# Point mutations in a minibinder against a DUF2442 domain-containing protein

The binder covers a surface of the DUF2442 domain-containing protein built mainly from β-strands, where an exposed strand edge and a patch of isoleucines lie among charged side chains. The 77-residue starting design pairs its first strand with that edge and lays its first helix across the patch.

Target sequence: MNFSEIPRAKKIEIKDDRLIVELVDGRILIVPLVWYPRLWHATPEERKQFELLADGEIIHWPLIDEDLSVEGLLAGRRSGESPESFSKWRKSRSGRETSDQKMEPDTLIGSG

Starting binder sequence: MSEKERERQFKIALKAMEKVFDKLKKAGYGGVVYLFTIRVTDEPNVFPINLDFEDEKAKELTKKLLRQEGLKFIFLN

Co-folded model of the target and the binder:
Amino acid sequence: MNFSEIPRAKKIEIKDDRLIVELVDGRILIVPLVWYPRLWHATPEERKQFELLADGEIIHWPLIDEDLSVEGLLAGRRSGESPESFSKWRKSRSGRETSDQKMEPDTLIGSG
Amino acid sequence: MSEKERERQFKIALKAMEKVFDKLKKAGYGGVVYLFTIRVTDEPNVFPINLDFEDEKAKELTKKLLRQEGLKFIFLN
């Protein structure tokens, strides 16, 4: 009976330091991008590559393996990722982005 | 309201928010923790809004700045 009140995303924008989410029901959410460290450190291309899962209940960024639920955004939920997990993620991706990002010679880059 | 007009209302609300964010930054609140929920309704230029701030001074300044935008923000909290 209350399906019209289930929050679903339909449009995502990242501008400056903000994540902006338009919901199907006409609401706009604006949260600080720094709440989601992977998104904060992502490249523009990584940020653009997102998909809406569960009919818009989940926003997924496959290139950075990040999932955000719209319910979580509405509740003010930040990333629950530990600093250690985030640090490992940063190191694994910097091996892929070489050049100015110093290489990790003996890390577990190939396992991931 | 047509879908095209709804999209225009969305952009109007976001443009106002961008001005407010810029002014908050200049006033020393650039790093504040916030969550905004803005509603686009069938009433043009009328935006119910929920403001969640950790800093009460930043919240009050935000309300003041939003009132200056020539739009009708209805504060839900």
């Amino acid at each position: 009976m209350n399906f019209s009140e289930i929050p679903r995303a339909k449009k995502i924008e990242i501008k400056d330091d903000r994540l902006i989410v338009e919901l199907v029901d006409g609401r706009i959410l604006i949260v600080p991008l720094v709440w989601y460290p992977r998104l904060w450190h992502a490249t523009p291309e990584e940020r653009k590559q997102f998909e809406l899962l569960a009919d818009g209940e989940i926003i997924h960024w496959p290139l950075i393996d990040e999932d955000l639920s719209v319910e979580g955004l509405l509740a003010g939920r930040r990333s629950g990722e530990s600093p250690e997990s985030f640090s490992k993620w940063r190191k694994s991706r910097s091996g892929r982005e070489t050049s100015d990002q110093k290489m990790e010679p003996d890390t577990l880059i190939g396992s991931g | 309201m047509s879908e095209k007009e709804r999209e225009r209302q969305f952009k109007i609300a976001l443009k106002a928010m961008e001005k407010v964010f810029d002014k908050l930054k200049k006033a020393g609140y650039g790093g504040v923790v916030y969550l905004f929920t803005i509603r686009v309704t069938d009433e043009p230029n009328v935006f119910p809004i929920n403001l969640d701030f950790e800093d009460e001074k930043a919240k009050e300044l935000t309300k003041k700045l939003l009132r200056q935008e020539g739009l009708k923000f209805i504060f839900l909290n």

All structures and outcomes here are computed, so statements about binding describe predicted interface quality, without experimental support. Each mutation is made in the current lead, the best binder up to that point.

## Ile38 to Met

Ile38 to Met likely disfavors complex formation. Binder residue 38, in the first strand, keeps its backbone hydrogen bond to target Ile28, and methionine adds side-chain packing there. Binder Leu35 also gains contact with target Leu29. These additions do not explain the decline, and the starting design remains the current lead.

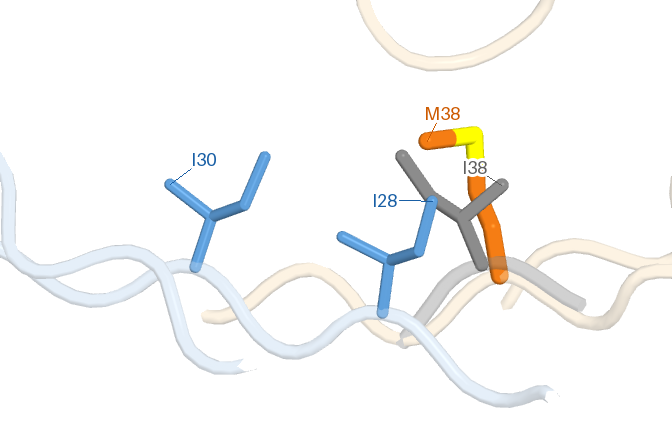
Ile38 to Met beside target Ile28 and Ile30, with the old side chain gray, the new one orange and target residues blue. The close-ups each come from a single predicted structure, whose polar contacts are dashed; the text counts only contacts that most of the models share.

## Glu18 to Asp

Against the target, the Glu18 to Asp mutant is predicted to perform better than the current lead. In the binder's first helix, glutamate forms a salt bridge with target Lys15, whereas the shorter aspartate bridges both Lys15 and Arg18 of the target. The added charge pairing plausibly helps, although packing also shifts: binder Leu35 meets target Leu29, and the side chain of binder Phe36 leaves target Ile30. Asp18 is carried forward.

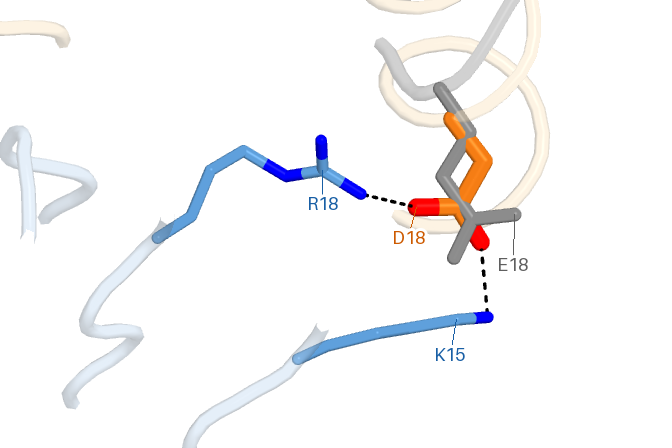
Glu18 to Asp with target Lys15 and Arg18.

## Phe36 to His

The sequence containing Phe36 to His is expected to bind the target more loosely. This strand position retains its backbone hydrogen bond to target Ile30, and binder Leu35 gains contact with target Val31. The polar imidazole may be a poor neighbor for the hydrophobic isoleucine. Phe36 stays.

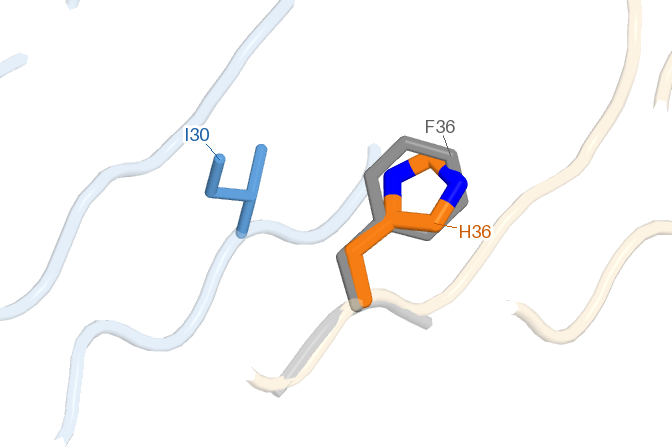
Phe36 to His beside target Ile30.

## Ile38 to Lys

Where Ile38 is mutated to Lys, the binder's predicted affinity drops steeply. Isoleucine pairs through its backbone with target Ile28, but the mutant cannot be placed reliably on the target, so its contacts are unknown. A charge beside the isoleucine patch may be costly to bury. The mutation is discarded.

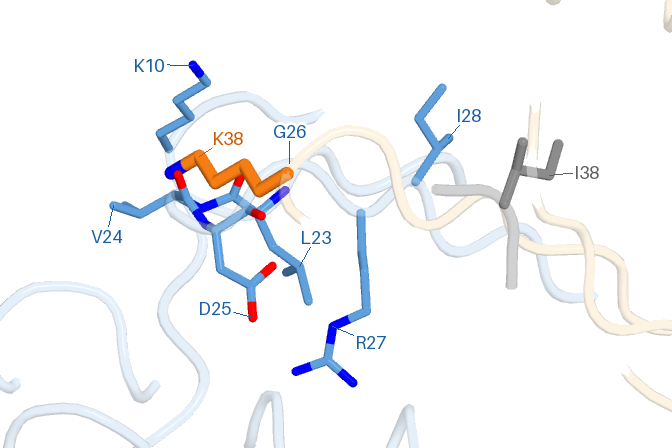
Ile38 to Lys, overlaid on the current lead's pose, with target Lys10 and Leu23 through Ile28.

## Ala13 to Tyr

The modelled interaction of the Ala13 to Tyr mutant loses much of its strength against the current lead. Alanine, in the first helix, only grazes target Ile28, while tyrosine presses against target Ile28 and Ile30. Binder Glu7 and Lys25 gain salt bridges to target Lys11 and Asp17, respectively, but binder Leu14 loses target Ile28. This suggests that the large ring displaces the helix, and Ala13 is retained.

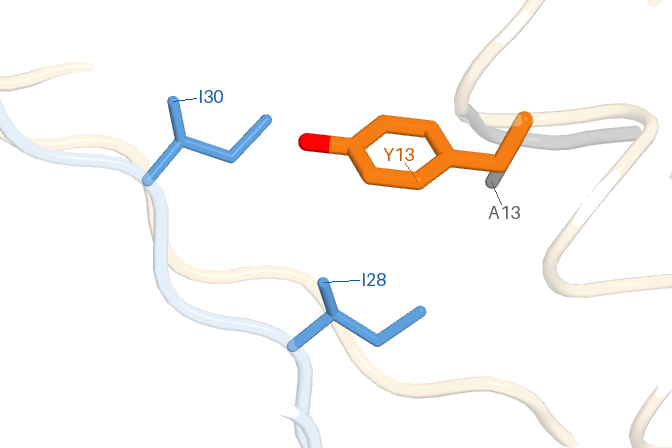
Ala13 to Tyr with target Ile28 and Ile30.

## Phe10 to Ala

Tighter binding to the target is computed for Phe10 to Ala. The phenyl ring extends from the first helix onto target Glu22, Gly26 and Ile28, whereas alanine only brushes Glu22 and Ile28. Binder Phe36 regains its packing on target Ile30, and binder Leu35 leaves target Leu29. Removing bulk from a partly polar spot may let the binder settle more comfortably. Ala10 joins Asp18 in the current lead.

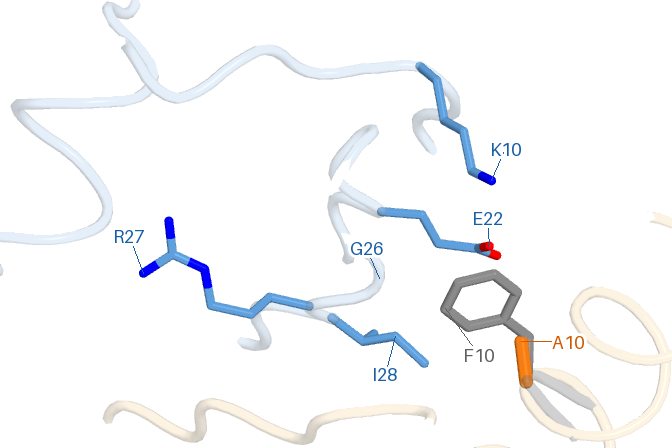
Phe10 to Ala with target Lys10, Glu22, Gly26, Arg27 and Ile28.

## Ile38 to Trp

Ile38 to Trp is predicted to disfavor complex formation. Tryptophan keeps the backbone bond to target Ile28 and adds packing there. However, binder Val40 loses its backbone hydrogen bond to target Gly26, and binder Met17 and Thr37 part from target Ile30 and Arg27, respectively. The indole appears to fit at its neighbors' expense and is not adopted.

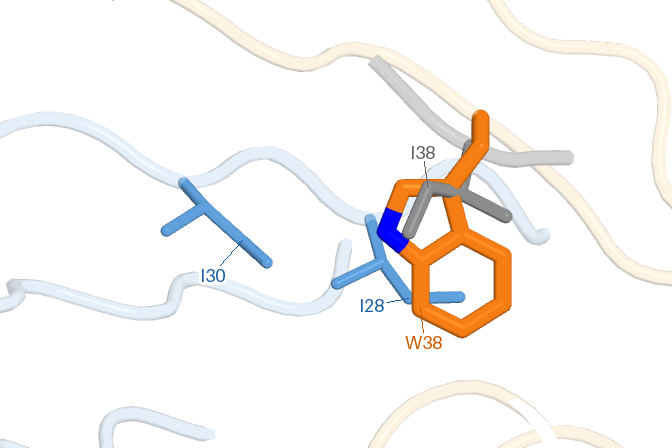
Ile38 to Trp beside target Ile28 and Ile30.

## Phe36 to Ile

Against the target, the Phe36 to Ile mutant outperforms the current lead in the predictions. Both residues hydrogen-bond through the backbone to target Ile30 and rest against its side chain. Binder Leu35 recovers target Leu29, while binder Tyr34 loses target Arg18. Unlike histidine, isoleucine keeps the position nonpolar, and its β-branched shape favors strands, which may account for the gain. Ile36 is carried forward.

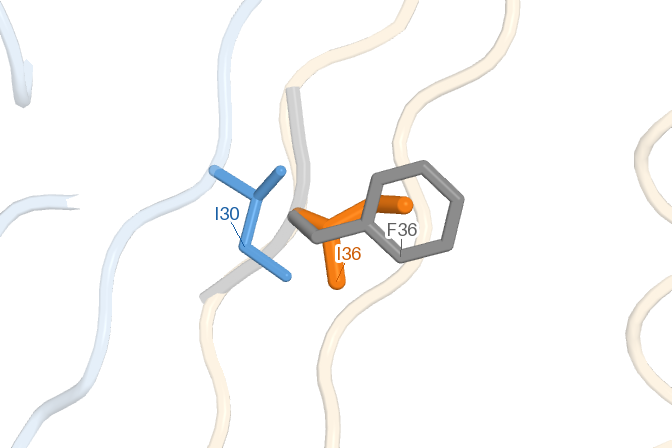
Phe36 to Ile beside target Ile30.

## Glu54 to Gln

The sequence containing Glu54 to Gln is expected to bind about as tightly as the current lead. Neutralizing this loop residue removes its salt bridge with target Arg78 and leaves it without a lasting partner, while binder Leu14 gains contact with target Ile30. The bridge seems dispensable, but with no advantage to the mutant, Glu54 stays.

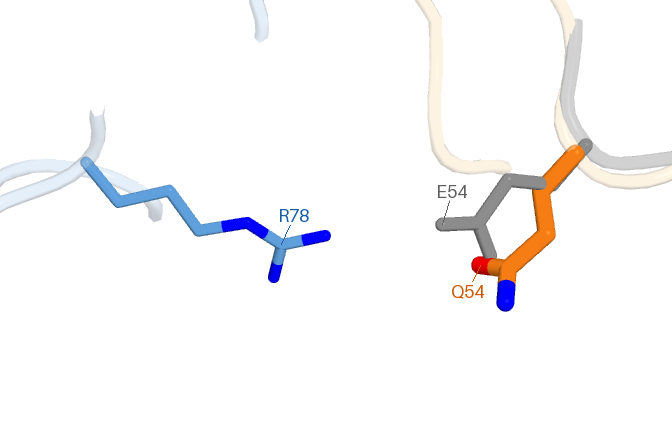
Glu54 to Gln with target Arg78.

## Leu24 to Met

Where Leu24 is mutated to Met, predicted affinity is essentially preserved. Neither side chain at this first-helix position makes sustained contact with the target, consistent with a neutral exchange of similar hydrophobic residues. The current lead is unchanged.

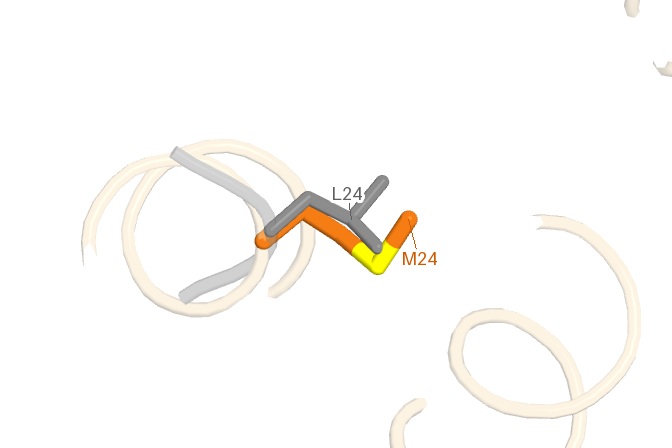
Leu24 to Met, with no target residue near enough to draw.

## Arg39 to Ile

The modelled interaction of the Arg39 to Ile mutant roughly keeps the strength of the current lead. Arginine, in the binder's strand, lies against target Arg27, bringing like charges together, whereas isoleucine contacts target Met1. Binder Thr37 replaces binder Leu35 on target Leu29, and binder Val40 reaches target Ile28. Any relief of repulsion brings no evident net benefit, and Arg39 stays.

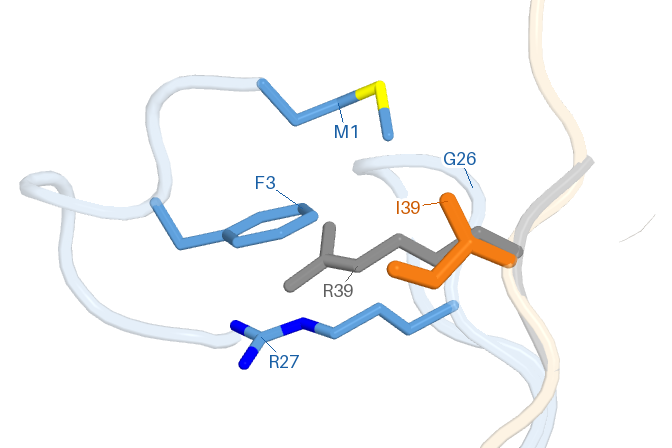
Arg39 to Ile with target Met1, Phe3, Gly26 and Arg27.

## Ile38 to Leu

Essentially unaltered binding is computed for Ile38 to Leu. Leucine maintains the backbone bond and adds packing on target Ile28, which binder Leu14 in turn gives up. Matching isoleucine's volume and branched, nonpolar character may be why it is tolerated where methionine, lysine and tryptophan are not. The current lead keeps Ile38.

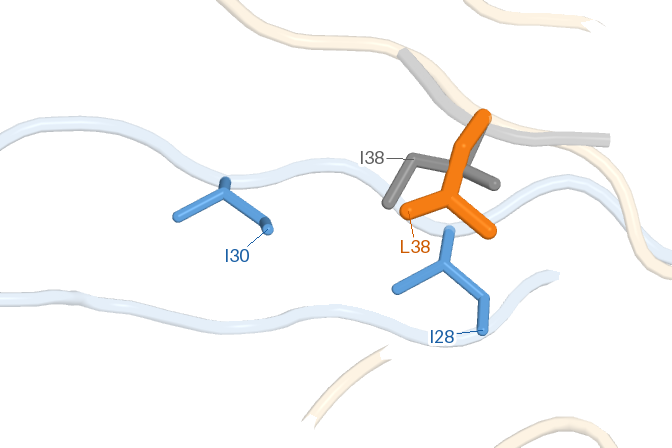
Ile38 to Leu beside target Ile28 and Ile30.

## Arg39 to Glu

Arg39 to Glu likely leaves complex formation unaffected. Charge reversal removes the like-charge pairing with target Arg27, but glutamate only skims target Gly26 and Arg27 and forms no salt bridge. Binder Leu35 also loses target Leu29. The mutation is not kept.

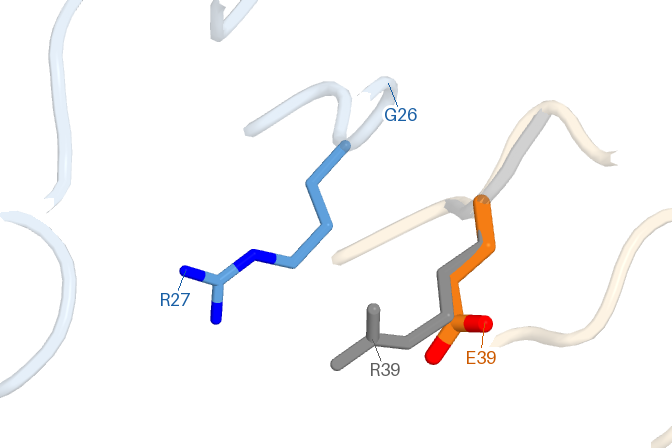
Arg39 to Glu with target Gly26 and Arg27.

## Leu14 to Trp

Against the target, the Leu14 to Trp mutant is predicted to perform far worse than the current lead. Leucine seats the first helix on target Ile20 and Ile28. Tryptophan keeps target Ile20 but trades Ile28 for target Glu13 and Lys15, suggesting that it is too large for the patch and spills onto the charged rim. Leu14 stays.

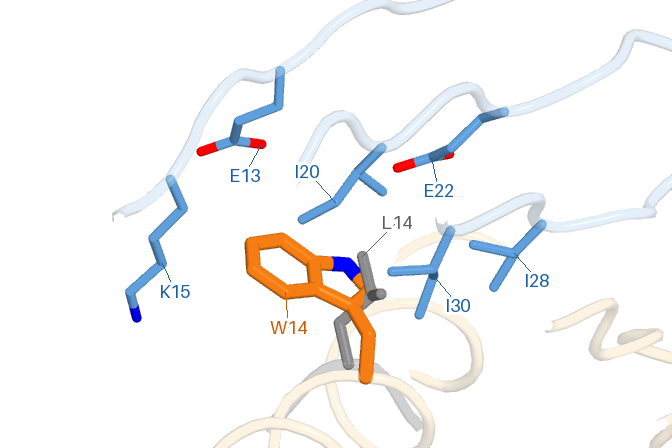
Leu14 to Trp among target Glu13, Lys15, Ile20, Glu22, Ile28 and Ile30.

## Thr37 to Glu

The sequence containing Thr37 to Glu binds with little change in predicted tightness. Threonine, in the binder's strand, rests on target Arg27, and glutamate adds a salt bridge to it and packing on target Leu29. Meanwhile, binder Arg39 moves from target Arg27 to target Phe3, and binder Leu35 loses target Leu29. These exchanges may cancel out, and Thr37 is retained.

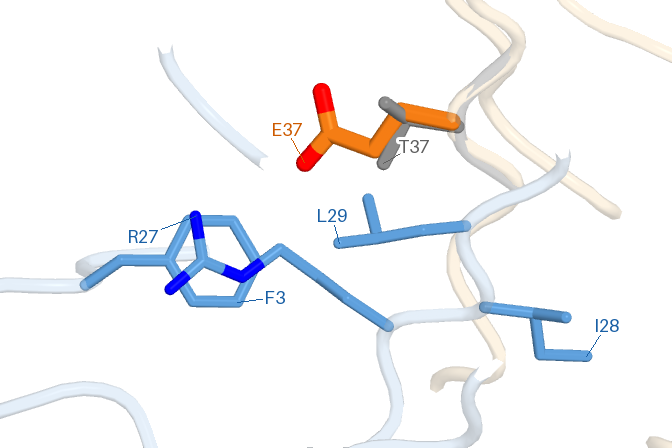
Thr37 to Glu with target Phe3, Arg27, Ile28 and Leu29.

## Ile38 to Trp alongside Ile36

Where Ile38 is mutated to Trp in the current lead, which now carries Ile36, predicted affinity falls sharply. The backbone bond to target Ile28 persists, and the indole covers target Ile28 and Ile30. Binder Leu14 loses target Ile28, binder Leu35 shifts from target Leu29 to Val31, and the charge of binder Arg39 moves away from target Arg27. Crowding is again a plausible cause, and the mutation is discarded.

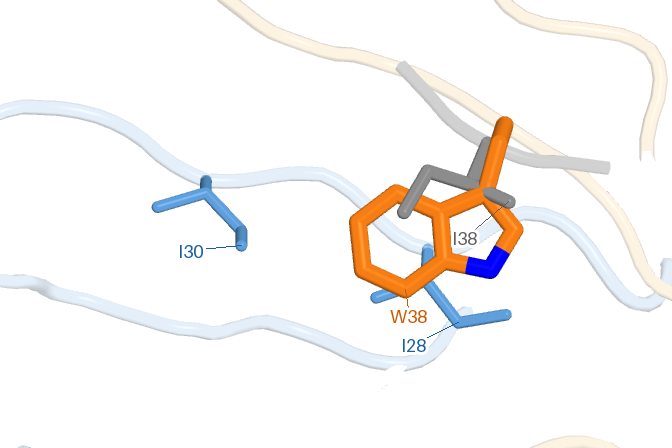
Ile38 to Trp with target Ile28 and Ile30.

## Glu3 to Lys

The modelled interaction of the Glu3 to Lys mutant keeps about the strength of the current lead. Glutamate, near the start of the first helix, forms a salt bridge with target Lys10, while lysine finds no stable partner. This peripheral pair probably contributes little, and Glu3 stays.

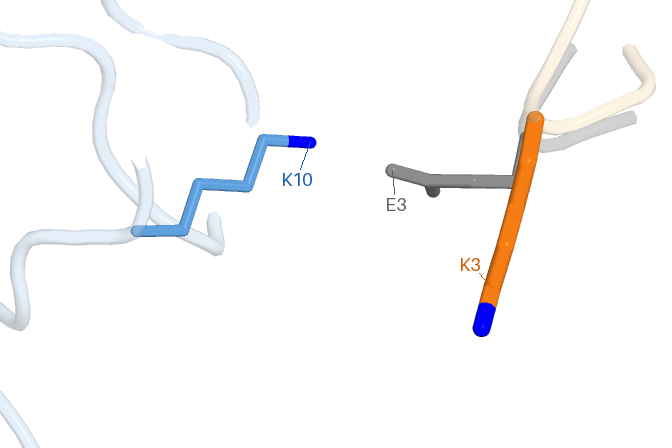
Glu3 to Lys with target Lys10.

## Phe10 to Ala, Glu18 to Asp and Phe36 to Ile together

The best design in the series carries these three mutations. It ranks far above the starting design, and its interface is predicted with confidence.

Final binder sequence: MSEKERERQAKIALKAMDKVFDKLKKAGYGGVVYLITIRVTDEPNVFPINLDFEDEKAKELTKKLLRQEGLKFIFLN

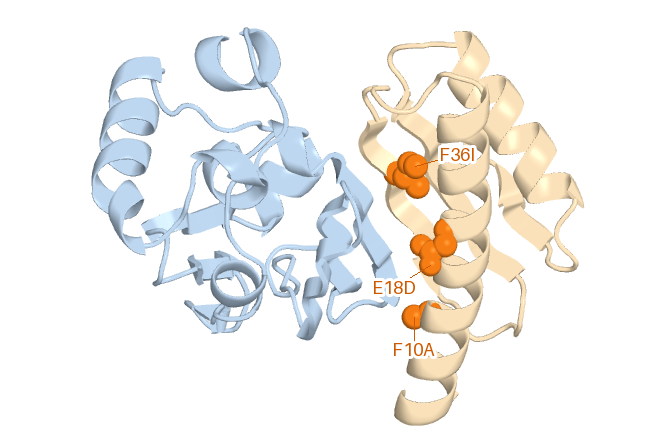
The final complex, with the target pale blue, the binder pale orange and the side chains of binder Ala10, Asp18 and Ile36 as orange spheres.

The predictions favor a binder whose strand pairs through the backbone of residues 36, 38 and 40 with target Ile30, Ile28 and Gly26. Binder Leu14, Met17 and Phe21 cover the isoleucine patch from the helix, and binder Val33 and Tyr34 extend the contact to target Trp35 and Pro32.

In the binder's part of this core, medium-sized, branched nonpolar side chains fare best: leucine at 14, isoleucine at 36, and isoleucine or leucine at 38. Alanine is preferred to the aromatic residues compared at 10 and 13, and aspartate at 18 reaches both target Lys15 and Arg18. The charge changes at binder positions 3, 37, 39 and 54 make little predicted difference, as does methionine at 24. The choices to avoid are large rings at 10, 13, 14 and 38, histidine at 36, and methionine or especially lysine at 38.